Client: The target is a phytocyanin domain-containing protein from Dendrobium: MAQQRLWVALLVILLLKSKPTESNHYVVGDNEGWTYGVSSWPKGKVFYHNNVLVCMYEAVFNYQAGFHNVVRVNRHEYETCQPNPNSKTYDSGHDELRLKRGMNYFICSVPGHCHDGGMNISINAL

The starting design is a 74-residue minibinder: VSEDDYVVLGEERTSEDGEVTRVNVLVKPRRPLSKREATRVAESLAERLFRDGSYRPTVEFFPTGNFVARLTRV

Computed backbone of the complex, before any changes:
Amino acid sequence: MAQQRLWVALLVILLLKSKPTESNHYVVGDNEGWTYGVSSWPKGKVFYHNNVLVCMYEAVFNYQAGFHNVVRVNRHEYETCQPNPNSKTYDSGHDELRLKRGMNYFICSVPGHCHDGGMNISINAL
Amino acid sequence: VSEDDYVVLGEERTSEDGEVTRVNVLVKPRRPLSKREATRVAESLAERLFRDGSYRPTVEFFPTGNFVARLTRV
């Protein structure tokens, strides 16, 4: 009994490690990437959260470095387009951020890009 | 459409192999612009930014009336 449970656990672990690579990443904005007007991109999509024991799910932000950034924010900061001054800002041009269970909010904090440019997304990760 | 009818809020450029292949320009109209008017703004921006005329302009509106002029290399 203990040996069968070990083999089943090992098999489950191996199956989890063989997950499809495309299902592990959500490319924000698809081919257009992280750019003006991306706010509607999440509509009609189903997202799962990152769970290292089950599946690794990340949002991928592709853009030309120097033109945009990515800031994970809370609901209030998302609604006002005003990130906390102490928030980590990603600006590499290719940022991969883990999705947490529940609501995930991301903005570009470059002036005008969130409020006027539609560079804000909200993702409910199941 | 004159330049007094809108404000450019920002632009971004995408390069491939050292060559700019796409420019996106965020535009905020001072008055509602039609798709034809916004397209003319995008054409004017393409002309000023790329004198050789090698970019095709398209426009994408937001619900607010702001739009992106997307200039894609032809």

What is the site like?

Consultant: All structures and outcomes here are computed, not measured. The binder's strands lie against a mostly loop-built surface, with several side chains gathered around the target's Tyr36. The target also offers acidic Glu32 and Asp116, polar Thr35 and His68, and aromatic Phe67.

Client: The first round puts arginine in place of Lys28, on the binder's second strand.

Consultant: Predicted binding is essentially unchanged, so lysine stays. Either positive side chain forms a salt bridge with target Asp116.

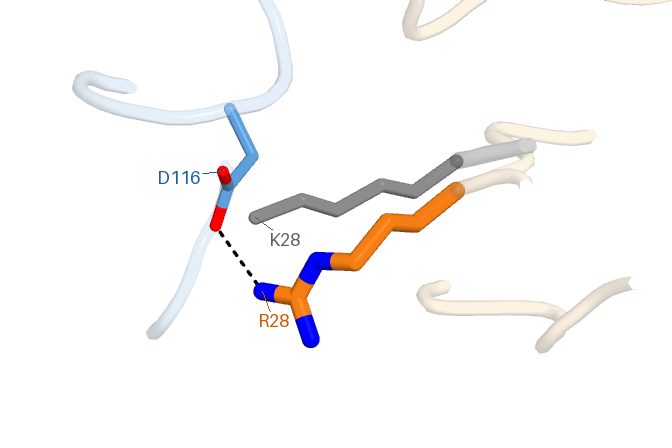
Arginine (orange) in place of Lys28 (gray), with target Asp116 (blue). Dashes in these pictures mark polar contacts in a single prediction; some don't hold up in repeat predictions, and the text doesn't count them.

Client: What about asparagine in place of Thr64, in a binder loop?

Consultant: This is predicted to strengthen binding and becomes the running best. Threonine has no lasting contact, whereas asparagine grazes target His115 and Asp116. The binder's Lys28 salt bridge disappears, so contacts explain the gain only partly.

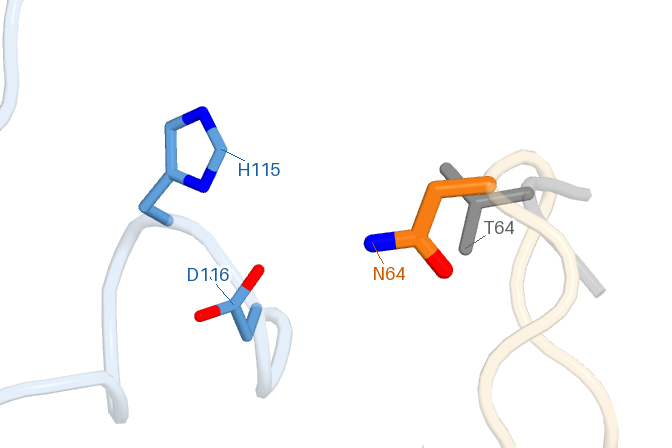
Asparagine in place of Thr64, with target His115 and Asp116.

Client: And arginine in place of Thr14, on the first strand?

Consultant: The predicted effect is positive, and it carries forward. Threonine only brushes target Gln64; the longer arginine hydrogen-bonds to target Glu32's backbone. That apparently outweighs binder Glu11 and Glu12 loosening their hold on target Tyr36.

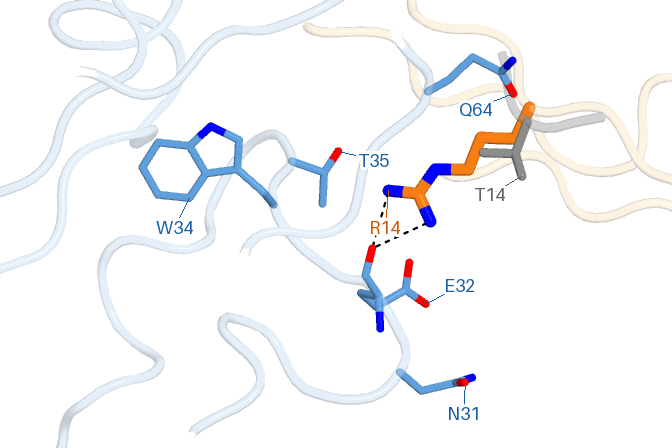
Arginine in place of Thr14, with target Glu32 and Gln64.

Client: Valine in place of Glu11, on the same strand?

Consultant: It is predicted to weaken binding, so glutamate stays. Both merely skim target Tyr36 and Phe67, leaving the loss unexplained.

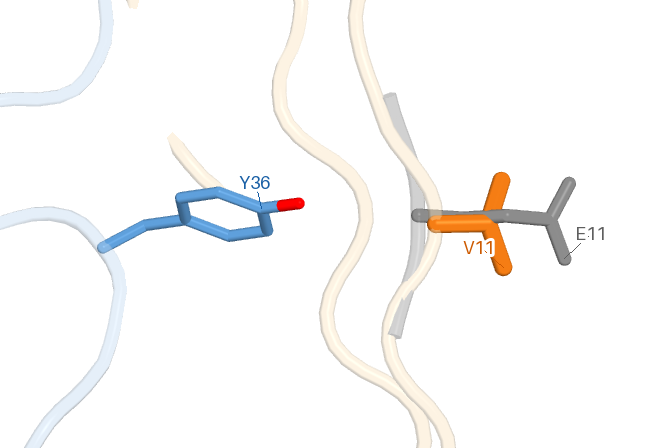
Valine in place of Glu11, with target Tyr36.

Client: Lysine in place of nearby Arg13?

Consultant: The predicted effect is neutral, and arginine remains. Lysine rests against target Phe67, where arginine lightly touches Phe67 and Gln64, but the closer contact brings no evident benefit.

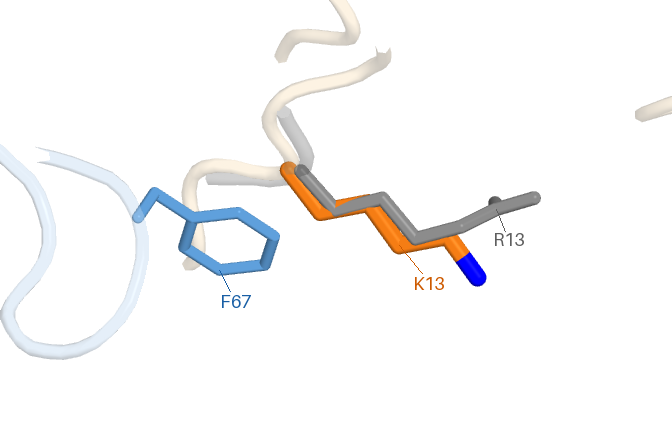
Lysine in place of Arg13, with target Phe67.

Client: How does leucine in place of Phe62 fare, on the third strand?

Consultant: It is predicted to strengthen binding and joins the running best. Phenylalanine lies against target Tyr36, Gly37 and Gly117; leucine keeps only Gly117. A smaller hydrophobic side chain may fit more comfortably, though the contacts alone don't show why.

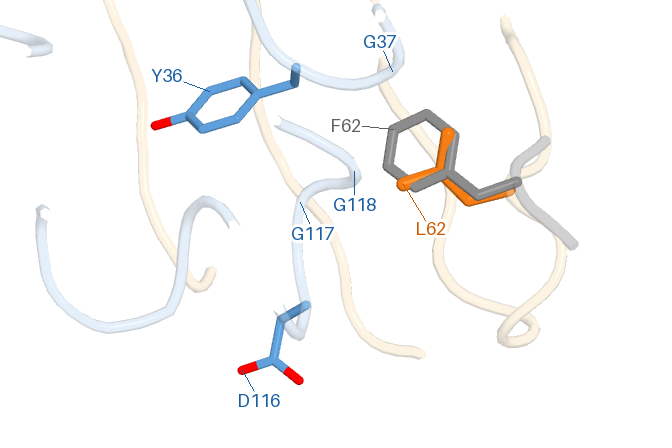
Leucine in place of Phe62, with target Tyr36, Gly37 and Gly117.

Client: Back on the first strand, tyrosine in place of Arg14?

Consultant: The predicted effect is strongly negative, so arginine stays. Tyrosine only grazes target Glu32 and Thr35, losing the bond to Glu32's backbone. A backbone hydrogen bond from binder Ser15 to target Gln64 also goes. The rigid ring probably cannot mimic arginine's flexible reach.

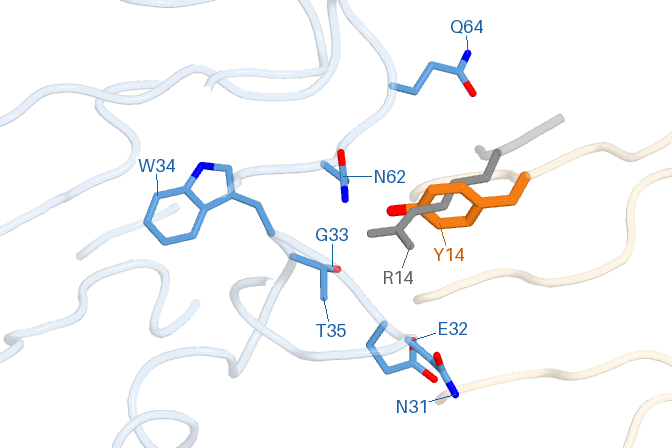
Tyrosine in place of Arg14, with target Glu32, Thr35 and Gln64.

Client: Leucine in place of Asn24, on the second strand?

Consultant: Binding is predicted to weaken, and the substitution is dropped. A hydrogen bond to target Thr35 becomes simple packing, suggesting that threonine prefers a polar partner. Binder Arg14 gains a salt bridge with target Glu32, but binder Ser15 loses its bond to target Gln64.

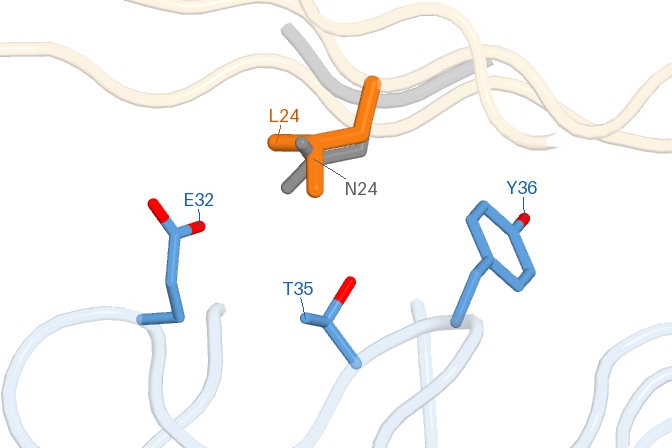
Leucine in place of Asn24, with target Thr35 and Tyr36.

Client: Lysine in place of Leu9, on the first strand?

Consultant: This has a negative predicted effect, so leucine stays. Packing against target Asp116 gives way to a hydrogen bond with target Pro111's backbone. Binder Glu11 also takes over Glu12's bonds to target Thr35 and His68, perhaps reflecting an unfavorable strand shift.

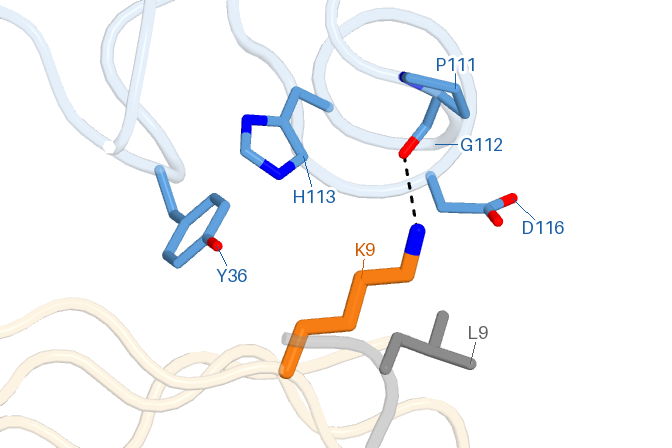
Lysine in place of Leu9, with target Pro111 and Asp116.

Client: Leucine in place of Glu12, further along?

Consultant: That is predicted to weaken binding and is set aside. Leucine still meets target Phe67 but cannot hydrogen-bond to Thr35 and His68, which turn to binder Glu11. The binder's Leu9, Arg14 and Ser15 lose contacts too, so position 12 may help align the strand.

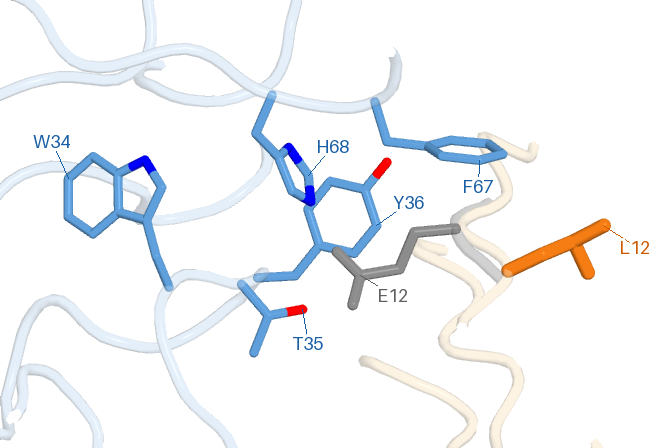
Leucine in place of Glu12, with target Thr35, Phe67 and His68.

Client: Tyrosine in place of Leu26, on the second strand?

Consultant: Binding is predicted to weaken sharply, so leucine remains. It nestles against target Tyr36, Asp116 and Gly117. Tyrosine may be too bulky there, but that variant has no reliable modelled placement to inspect.

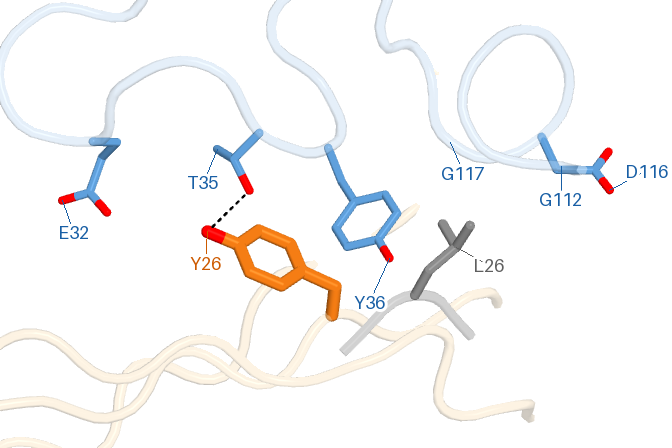
Tyrosine in place of Leu26, with target Tyr36, Asp116 and Gly117.

Client: This round pairs aspartate in place of Glu12 with isoleucine in place of Val20, on the first and second strands respectively.

Consultant: Together they are predicted to strengthen binding, and both enter the running best. The shorter aspartate preserves the hydrogen bonds to target Thr35 and His68 and the packing against Phe67 and His68. Neither residue at position 20 steadily touches the target. The contacts don't explain the gain, and neither substitution can be credited alone.

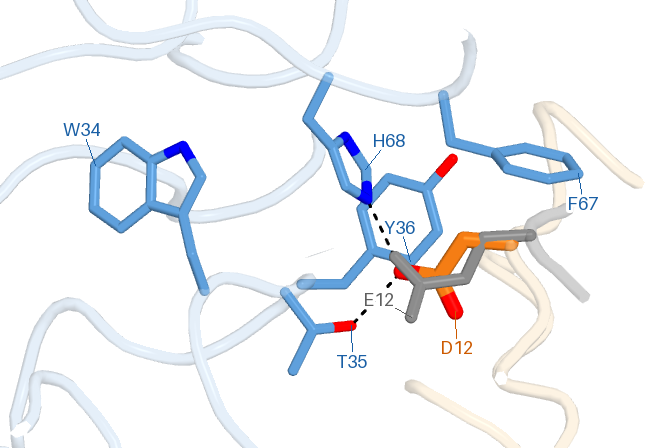
Aspartate in place of Glu12, with target Thr35, Phe67 and His68.

Client: Glutamine in place of Arg70, on the fourth strand?

Consultant: The predicted effect is large and negative; arginine stays. It forms a salt bridge with target Glu32 and a hydrogen bond to Tyr36's backbone. Glutamine makes neither, presumably lacking the charge and reach. Binder Ser15 also lets go of target Gln64.

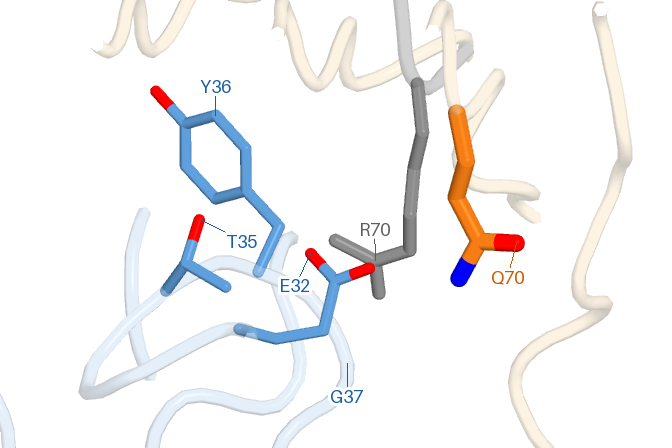
Glutamine in place of Arg70, with target Glu32 and Tyr36.

Client: Tyrosine in place of Gly10, on the first strand?

Consultant: It is predicted to weaken binding greatly, so glycine stays. Glycine skims target Tyr36, and tyrosine adds only a glancing touch on Phe67. Binder Glu11 trades its backbone bond to target Tyr36, by now restored, for other contacts. Binder Leu9 leaves target Asp116, and binder Asp12 loses its bond to target Thr35.

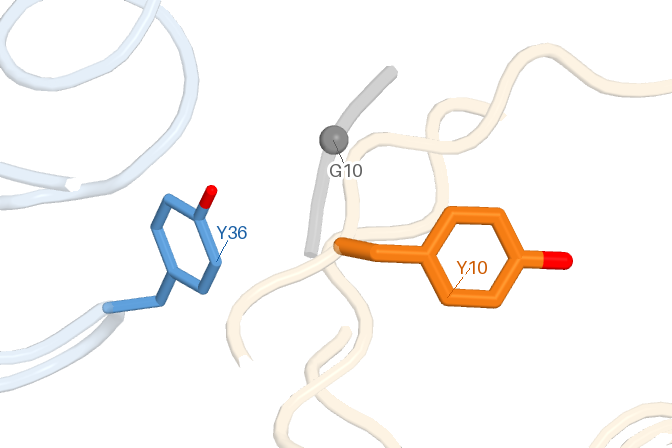
Tyrosine in place of Gly10, with target Tyr36.

Client: Glutamate in place of Ser15, on that strand?

Consultant: Predicted binding holds about level, and serine is retained. Both hydrogen-bond to target Gln64 through their own backbone, which may be why the side chain matters little.

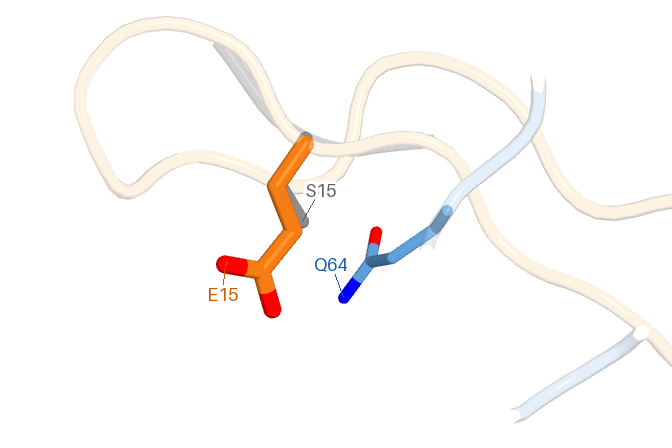
Glutamate in place of Ser15, with target Gln64.

Client: And threonine in place of Gly10?

Consultant: The predicted effect is negative, leaving the running best unchanged. Like tyrosine, threonine only brushes target Tyr36 and Phe67, and binder Leu9, Glu11 and Asp12 suffer the same losses. Adding a side chain here seems to displace the strand.

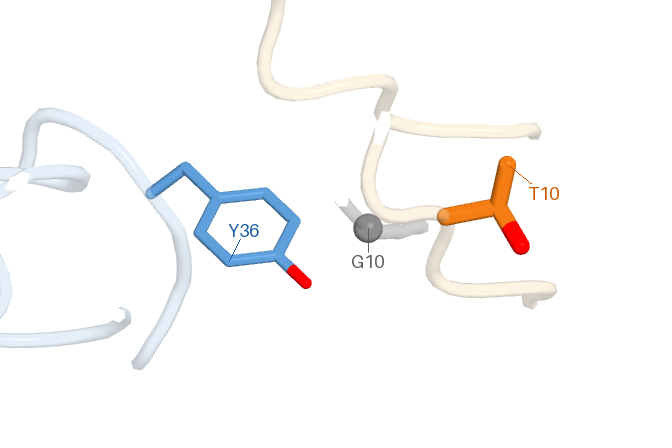
Threonine in place of Gly10, with target Tyr36.

Client: Which design is best overall?

Consultant: The one carrying Asp12, Arg14, Ile20, Leu62 and Asn64. It is predicted to bind far better than the start, with a confidently modelled interface: VSEDDYVVLGEDRRSEDGEITRVNVLVKPRRPLSKREATRVAESLAERLFRDGSYRPTVEFLPNGNFVARLTRV

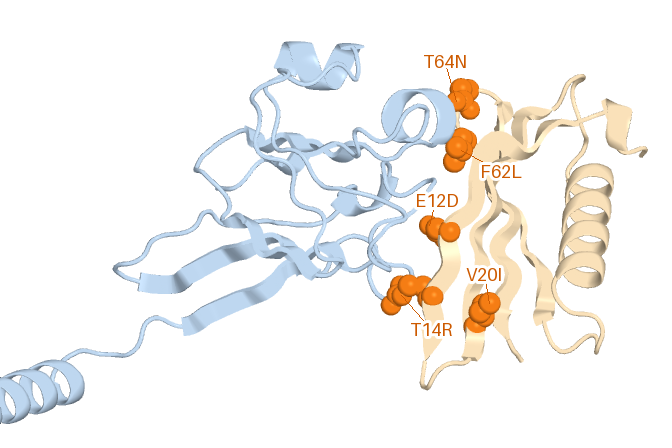
The final complex, with the target pale blue, the binder pale orange and side chains that differ from the start as orange spheres.

Client: What does this target want from a binder?

Consultant: The predictions favor moderately sized hydrophobic side chains, the binder's Leu9, Leu26, Leu62 and Val68, over the target patch of Tyr36, Asp116 and Gly117.

Around them, they favor polar partners. Binder arginines 14, 22 and 70 engage target Glu32 through its backbone or charge. An acid at binder position 12 bonds to target Thr35 and His68, with binder Asn24 sharing Thr35. Binder Asn64 and Asn66 reach the target backbone around Asp116 in the final model.

Binder positions 13, 15 and 28 tolerate the substitutions tried. The predictions argue against replacing Gly10, putting tyrosine at 14 or 26, lysine at 9 or valine at 11, swapping the hydrogen-bonding residues at 12 or 24 for leucine, and removing Arg70.